Engineer: The target is the DNA-directed RNA polymerase sigma-70 factor from Bacteroides.

Target sequence: MEIDNQILIQLYDKIRQDDSKAFESLYHLMYKRLYSVANMILEYRELNEEVLEEVFTSLWVNRHKSVVENVFTYLYVLTKNKAIDTKRKEDRWAYLTLEDVHDDLLCTSATPEAAIVSKEELHIIHSIIKGLPEKRRNVLMLTKYHGLKIKEVADILGISVKTVDNHLAAAIRDIQEALKEKGIDKTSQMRIMGWLL

Starting minibinder: MSKLTKEIKQLFDLLYRLFLPGLGELKKKIDAAESEEEILEVLEDAYDEAIEKGNYKKARKIYRFYRMVKKLKAEQ

This is the structural model for those sequences.
Amino acid sequence: MEIDNQILIQLYDKIRQDDSKAFESLYHLMYKRLYSVANMILEYRELNEEVLEEVFTSLWVNRHKSVVENVFTYLYVLTKNKAIDTKRKEDRWAYLTLEDVHDDLLCTSATPEAAIVSKEELHIIHSIIKGLPEKRRNVLMLTKYHGLKIKEVADILGISVKTVDNHLAAAIRDIQEALKEKGIDKTSQMRIMGWLL
Amino acid sequence: MSKLTKEIKQLFDLLYRLFLPGLGELKKKIDAAESEEEILEVLEDAYDEAIEKGNYKKARKIYRFYRMVKKLKAEQ
């Protein structure tokens, strides 16, 4: 169904005047269209929703900056660009897995596109994961690298779903505590954990 | 309280209504904060609690807002 561009312009003008109801109206009007744009790249509901949250956050935060002449095109381009960026981040576990497969590798040829986490931080994370108790490491890798559901992991390992959940929670806590013990500041700890989770 | 602190509170209120239901206790703590630094501390504590409870989706949402606050503060 076509969206009247005049309605979009009016809502955007009101948003630029700090009108939060206009912001909510624009969200509801555009949600399905922008969701479809993100989904063409990500094909994953939770990530699509995160992209939309970031798009609308950016619209609000930047509402007083330069005037946007075509609101639909602006939101479309921002959604597409953010979905592409999110897609790149989801490849991060393939990078860590290459280091695990090659026992002597300390660093992969990871590109600067993973600038969210430095080469030094990747070495630290890899060392921490290798130091996990075997059962915790196995559950972490099966859930995050192989993308298996908790029930599938339980079947493979011959343990209960509750035990898988406990191992995963323990692995995540072990990583968080190891980052703290290495003197990594709180902001960096949260950034690294956000990258892993 | 600073203009930035007020802006951050308004942003959380908008996101809470549209994207972040179930964070009512966090919203109360953010509303009570008097500075950007207090908001960041509230978010860090809430993040740690979510991790301890195994609520990783909640922790991720809290982290994403925390990152936005850090970005806004850096642009000052």
């Amino acid at each position: 169904m076509e969206i009247d561009n005049q309605i979009l312009i009016q809502l955007y003008d009101k948003i630029r005047q700090d009108d939060s109801k206009a912001f909510e109206s624009l969200y509801h009007l555009m949600y399905k269209r922008l969701y479809s744009v993100a989904n063409m790249i990500l094909e994953y509901r939770e990530l699509n929703e995160e992209v939309l949250e970031e798009v609308f956050t950016s619209l609000w935060v930047n509402r007083h900056k330069s005037v946007v002449e075509n609101v639909f095109t602006y939101l479309y381009v921002l959604t597409k660009n953010k979905a592409i960026d999110t897609k790149r981040k989801e490849d991060r576990w393939a990078y860590l897995t290459l280091e695990d497969v090659h026992d002597d590798l300390l660093c992969t040829s990871a590109t600067p596109e993973a600038a969210i986490v430095s080469k030094e931080e990747l070495h630290i994370i890899h060392s921490i994961i290798k130091g996990l108790p075997e059962k915790r490491r196995n559950v972490l890798m099966l859930t995050k690298y192989h993308g298996l559901k908790i029930k599938e992991v339980a079947d493979i390992l011959g343990i209960s779903v509750k035990t898988v959940d406990n191992h995963l929670a323990a692995a995540i806590r072990d990583i968080q505590e190891a980052l703290k013990e290495k003197g990594i500041d709180k902001t960096s700890q949260m950034r690294i954990m956000g990258w892993l989770l | 309280m600073s203009k930035l602190t007020k802006e951050i509170k308004q942003l959380f209120d908008l996101l809470y209504r549209l994207f972040l239901p179930g964070l009512g206790e966090l919203k109360k703590k953010i509303d009570a904060a008097e500075s950007e630094e207090e908001i960041l501390e509230v978010l860090e504590d809430a993040y740690d609690e979510a991790i301890e409870k195994g609520n990783y989706k909640k922790a991720r949402k809290i982290y994403r807002f925390y990152r936005m606050v850090k970005k806004l503060k850096a642009e000052q």

Analyst: Every structure and outcome here is computed rather than measured.

Engineer: The first step swaps the binder's Glu7 to Met, Glu52 to Arg and Arg64 to Ser. Glu7 pairs with the target's Arg63, Glu52 has no steady partner, and Arg64 meets the target's Glu50, Glu53 and Glu54. Does the binder bind better?

Analyst: No, it is predicted to bind far worse, with no reliable placement on the target. Lost salt bridges may be responsible, but the swaps can't be separated.

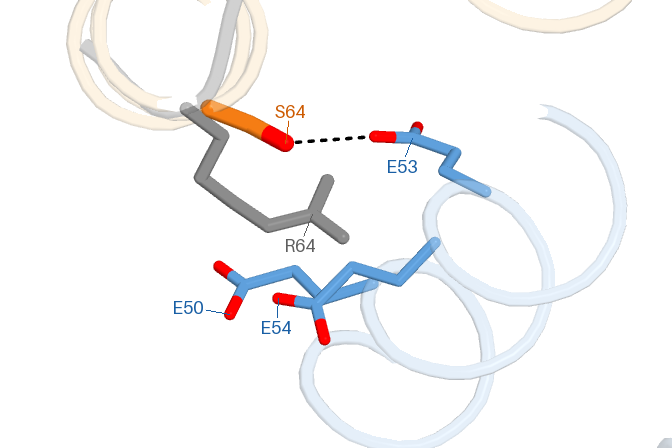
Arg64 to Ser near Glu50, Glu53 and Glu54, with the old side chain gray, the new one orange and target residues blue. Here and below, any dashes link polar atoms that lie close in one sampled model; only those that persist from model to model count as bonds in the text.

Engineer: Next, the binder's Tyr56 to Leu and Tyr63 to Asn, in helix 4. Tyr56 rests on the target's Ile172, and Tyr63 on its Met190, Arg191 and Gly194. Does recognition improve?

Analyst: Yes, predicted recognition improves, making this the best design so far. Leu56 nestles against the target's Leu168, Ala169 and Ile172, while Asn63 hydrogen-bonds to its Met190 backbone. The binder's Tyr47 also gains a hydrogen bond to the target's Gln176. Leucine plausibly suits that nonpolar patch, though either swap could be responsible.

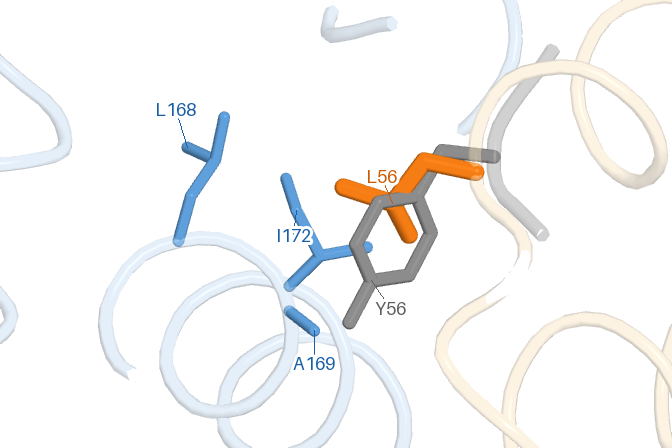
Tyr56 to Leu beside the target's Leu168, Ala169 and Ile172.

Engineer: If we change those same residues, Leu56 to Phe and Asn63 to Glu, do we lose affinity?

Analyst: Yes, predicted affinity falls. The binder's Phe56 misses the target's Leu168, and Glu63 lacks the backbone hydrogen bond, probably because a carboxylate has no hydrogen to donate. Either loss could matter.

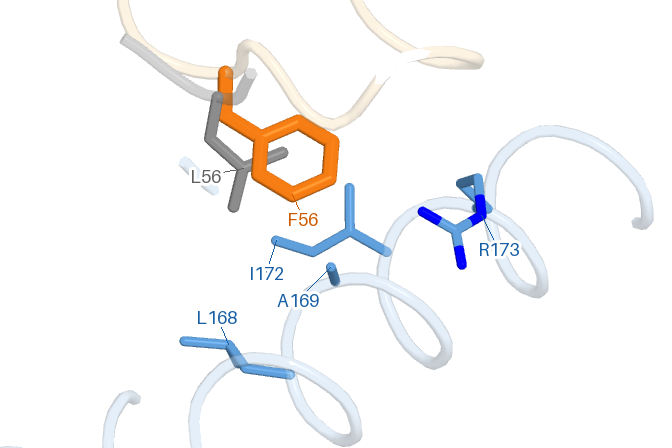
Leu56 to Phe near the target's Leu168, Ala169, Ile172 and Arg173.

Engineer: The binder's Arg67 only grazes the target's Met190, Arg191 and Gly194. Is binding better with Arg67 to Asn?

Analyst: No, it is predicted to be about the same, so Arg67 stays. Asn67 hydrogen-bonds to the target's Met190 backbone, perhaps merely replacing a bond to water.

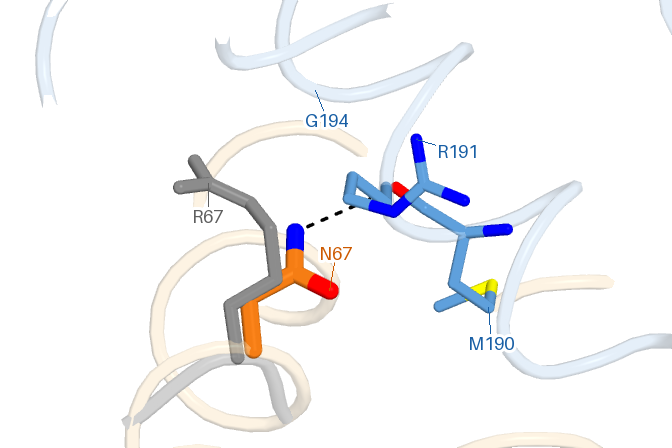
Arg67 to Asn near the target's Met190, Arg191 and Gly194.

Engineer: Leu20, in a binder loop, brushes the target's Glu53. Does Leu20 to Tyr improve recognition?

Analyst: Yes, modelled recognition improves, and this becomes the best design so far. Tyr20 lies against Glu53 and hydrogen-bonds to it. Its hydroxyl likely offers the carboxylate a partner that leucine cannot, outweighing some contacts lost by the binder's Arg60 and Arg64.

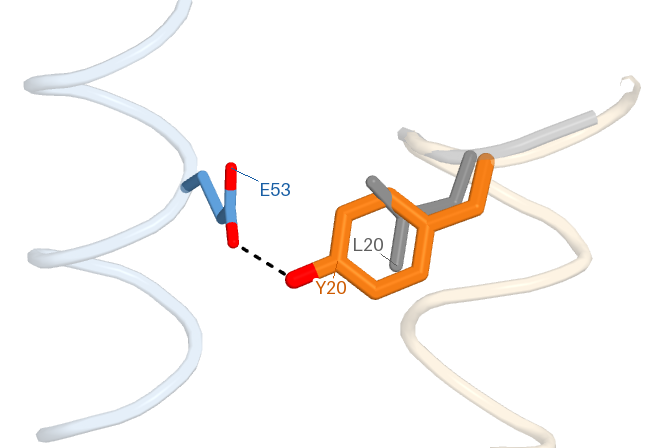
Leu20 to Tyr beside the target's Glu53.

Engineer: Now the binder's Leu15 to Gln and Tyr47 to Ser. Leu15 skims the target's Glu53 and Thr57. Tyr47, in helix 3, bonds to the target's Gln176 and covers its Met190 and Met193. Do we lose affinity?

Analyst: Yes, predicted affinity falls sharply. Gln15 hydrogen-bonds to Thr57, but Ser47 keeps only Met190. Losing the ring may leave a gap, and a polar residue at 15 may also disturb the binder's own packing.

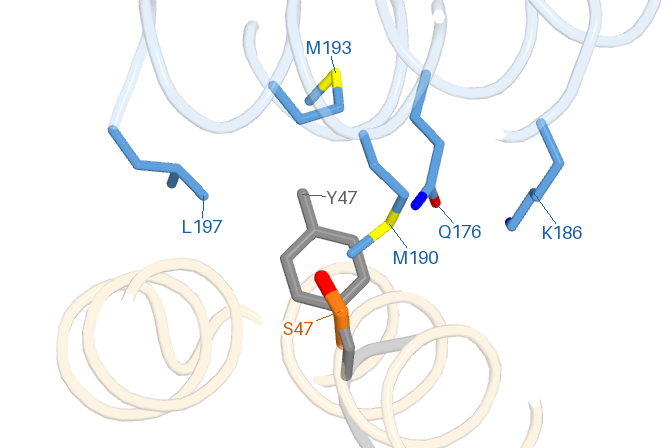
Tyr47 to Ser near the target's Gln176, Met190 and Met193.

Engineer: Lys29, in the binder's helix 2, has no steady target contact. Is binding better with Lys29 to Ala?

Analyst: No, predicted binding is about the same, and Lys29 stays. Alanine makes no steady contact either, so the position seems to lie outside the interface.

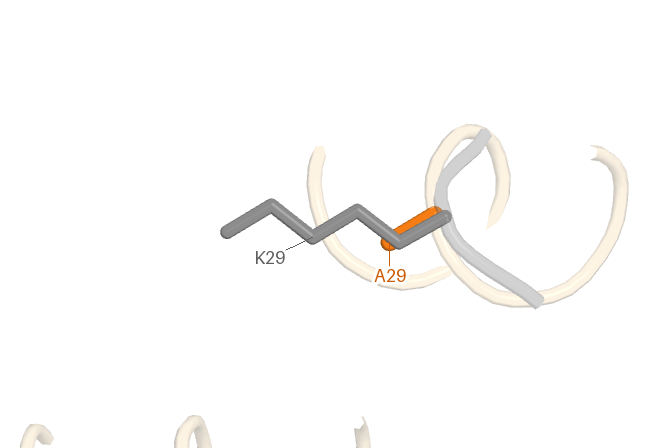
Lys29 to Ala, with no target residue close enough to draw.

Engineer: Take the binder's Gln10 to Thr, Tyr47 to Phe and Met68 to Gln. Gln10 touches the target's Trp60, Met68 its Thr57, and Tyr47 its Gln176, Met190 and Met193. Does recognition improve?

Analyst: Yes, it improves in the prediction, and all three enter the best design so far. Thr10 and Gln68 keep the same partners. Phe47 gives up Gln176 but sits against the target's Met190, Met193 and Leu197. That suggests the ring matters more than the hydroxyl, although no swap is isolated.

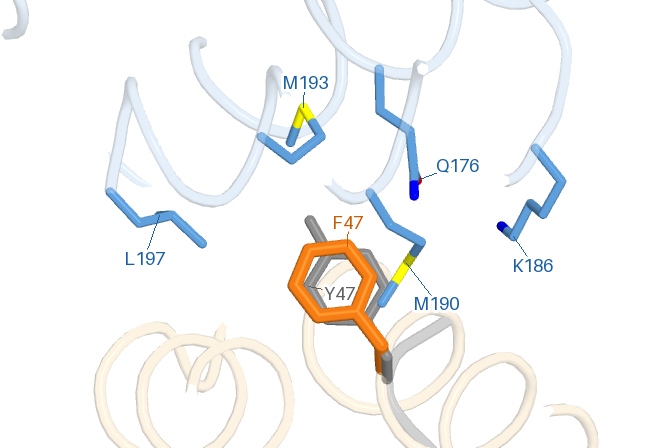
Tyr47 to Phe near the target's Gln176, Met190, Met193 and Leu197.

Engineer: What about the binder's Leu11 to Glu, Leu18 to Ile and Tyr66 to Leu? Leu11 contacts the target's Thr57 and Trp60, Leu18 its Phe23, Glu24 and Tyr27, and Tyr66 its Met190. Do we lose affinity?

Analyst: Yes, predicted affinity drops steeply, and no trustworthy pose emerges. Burying a charge against Trp60 is a plausible cause, but the other swaps may contribute.

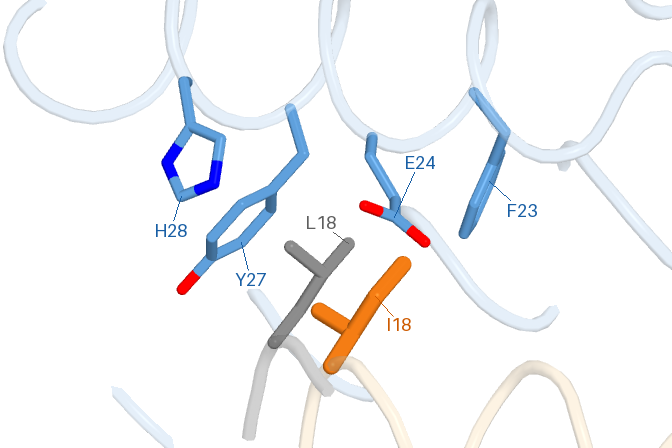
Leu18 to Ile near the target's Phe23, Glu24, Tyr27 and His28.

Engineer: Next, the binder's Phe19 to Leu, Leu56 to Phe and Ala59 to Lys. Phe19 sits among the target's Tyr27, Leu52, Glu53 and Phe56. Leu56 covers the target's Leu168, Ala169 and Ile172, and Ala59 grazes its Leu197. Is binding better?

Analyst: No, it is predicted to be far worse, and the binder shifts. Leu19 keeps only Tyr27 and Glu53, and the other new residues find no steady partner. Leucine may underfill the pocket, though the shift obscures each swap's role.

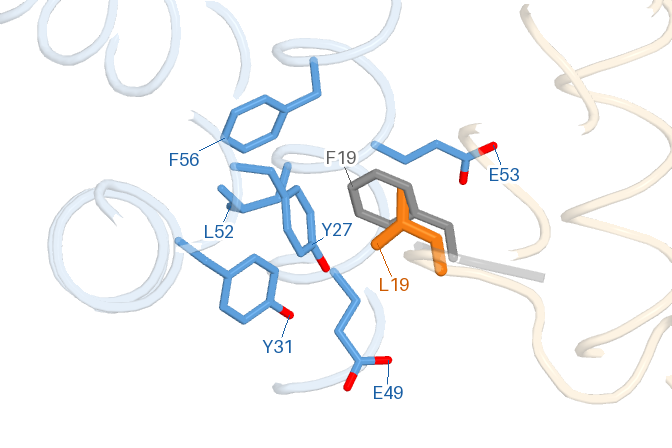
Phe19 to Leu near the target's Tyr27, Leu52, Glu53 and Phe56.

Engineer: Consider the binder's Leu18 to Phe, Leu56 to Ala and Asn63 to Gln. Leu18 lies on the target's Phe23, Glu24 and Tyr27, Leu56 on the patch around its Ile172, and Asn63 bonds to its Met190 backbone. Does recognition improve?

Analyst: No, predicted recognition worsens. Phe18 keeps the same neighbors and Gln63 keeps the bond, while Ala56 hardly reaches the target. Lost packing at 56 is the likeliest explanation, though untested alone.

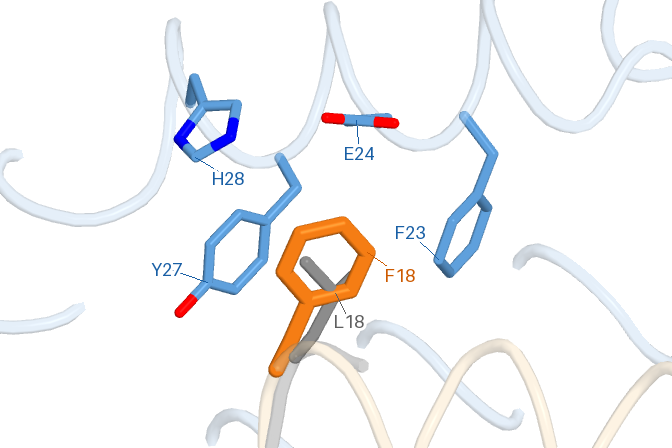
Leu18 to Phe near the target's Phe23, Glu24, Tyr27 and His28.

Engineer: The binder's Arg17 pairs with the target's Glu24, and Ile51 contacts its Arg173 and Gln176. With Arg17 to Lys and Ile51 to Val, do we lose affinity?

Analyst: No, predicted affinity is kept, but without a gain neither swap carries forward. Lys17 preserves the salt bridge, and Val51 touches the same residues, though without the backbone hydrogen bond to Arg173. Similar chemistry seems sufficient.

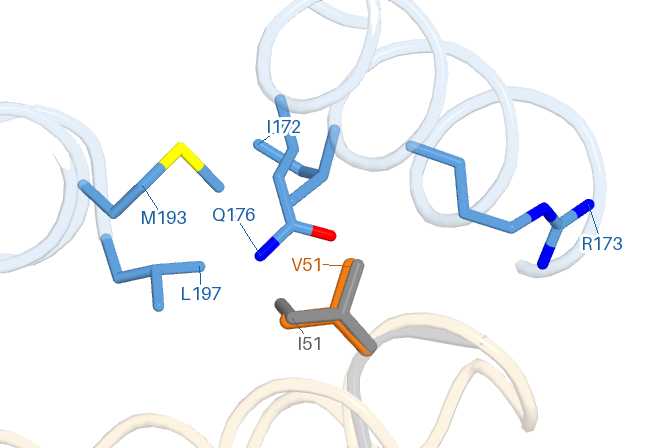
Ile51 to Val near the target's Ile172, Arg173 and Gln176.

Engineer: The binder's Phe19 sits among the target's Tyr27, Leu52, Glu53 and Phe56. Is binding better with Phe19 to Tyr alone?

Analyst: No, predicted binding is far worse. Tyr19 hydrogen-bonds to the target's Tyr27 and Glu53 backbone and reaches its Glu49, but loses its Phe56. The hydroxyl probably displaces the ring in a snug pocket, costing more than the new bonds repay.

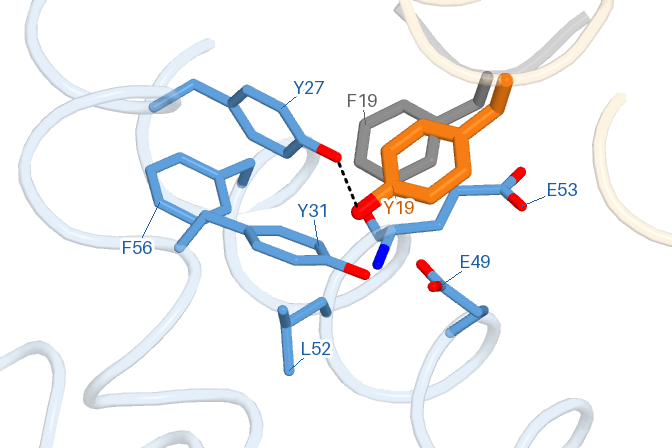
Phe19 to Tyr near the target's Tyr27, Glu49, Leu52, Glu53 and Phe56.

Engineer: Now the binder's Leu15 to Asn, Tyr20 to Trp and Leu72 to Glu. Leu15 skims the target's Glu53 and Thr57, Tyr20 bonds to and lies against that Glu53, and Leu72 touches the target's Val61. Does recognition improve?

Analyst: No, modelled recognition worsens greatly. Trp20 keeps the hydrogen bond without the packing, Asn15 grazes Thr57, and Glu72 puts a charge against Val61. Both polar replacements for Leu15 appear in large predicted losses, but always alongside other swaps.

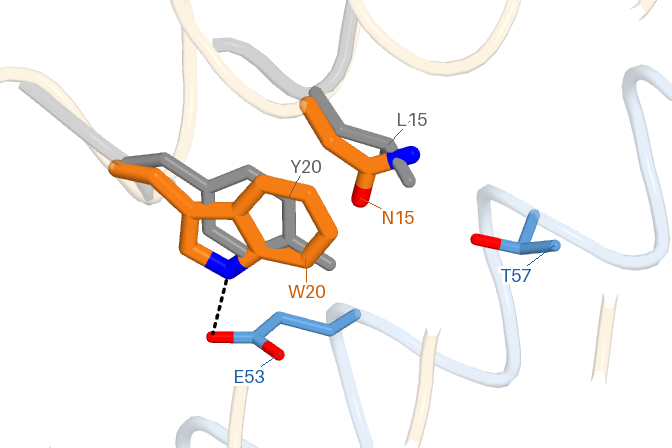
Tyr20 to Trp and Leu15 to Asn near the target's Glu53 and Thr57.

Engineer: The binder's Leu18 spans the target's Phe23, Glu24 and Tyr27. With Leu18 to Ser alone, do we lose affinity?

Analyst: Yes, predicted affinity falls. Ser18 reaches only Tyr27, and is probably too small and polar to cover this aromatic surface.

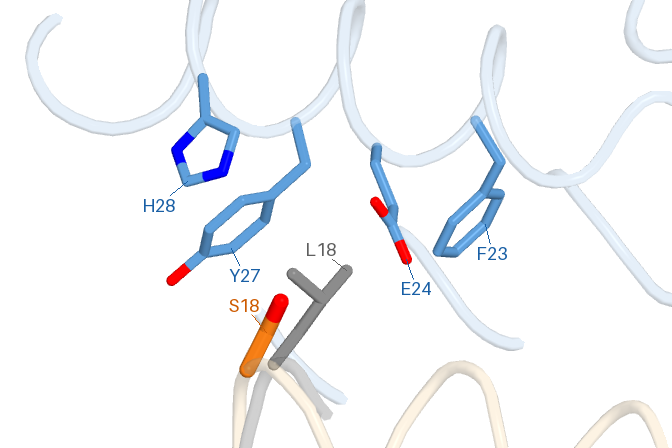
Leu18 to Ser near the target's Phe23, Glu24 and Tyr27.

Engineer: The binder's Leu14 rests against the target's Ser20, Phe23 and Trp60. Is binding better with Leu14 to Glu?

Analyst: No, it is predicted to be far worse. Glu14 keeps those neighbors and hydrogen-bonds to Ser20, but that is unlikely to repay stripping water from a charge beside aromatic rings.

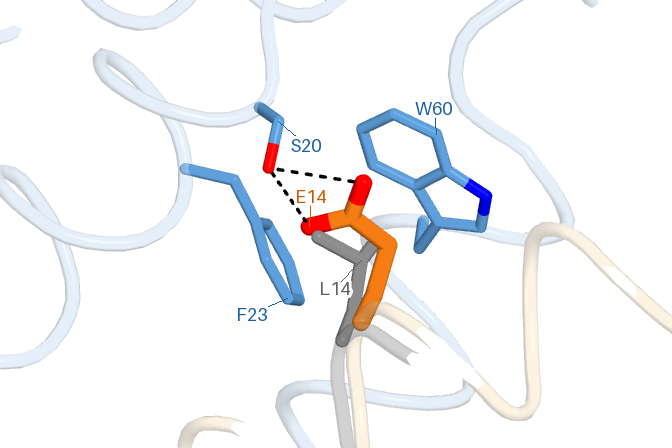
Leu14 to Glu near the target's Ser20, Phe23 and Trp60.

Engineer: Which design is best overall?

Analyst: The one carrying Gln10 to Thr, Leu20 to Tyr, Tyr47 to Phe, Tyr56 to Leu, Tyr63 to Asn and Met68 to Gln. It is predicted to bind far better than the start, with a confidently modelled interface.

Final sequence: MSKLTKEIKTLFDLLYRLFYPGLGELKKKIDAAESEEEILEVLEDAFDEAIEKGNLKKARKINRFYRQVKKLKAEQ

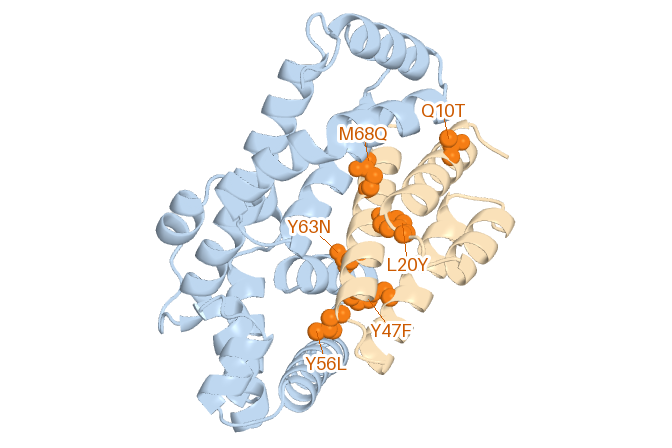
The final complex, with the target pale blue, the binder pale orange and side chains that differ from the start as orange spheres.

Engineer: What does this target want from a binder?

Analyst: The predictions favor nonpolar side chains on helix 1, facing the target's Phe23, Tyr27, Phe56 and Trp60. Single swaps support the binder's Leu14, Leu18 and Phe19, along with Tyr20 in the following loop, which bonds to the target's Glu53.

Combined swaps suggest keeping the binder's Leu11 and Leu15, with a ring at 47 against the target's Met190 and Met193, leucine at 56 against its Ile172, and perhaps asparagine at 63 for its Met190 backbone. The binder's Lys57, Arg60 and Arg64 complement the target's Glu46, Glu50 and Glu53, though none is tested alone.

The predictions disfavor charge at binder position 14, a small polar residue at 18 and an added hydroxyl at 19. Here, an extra hydrogen bond does not appear to make up for disturbed nonpolar packing.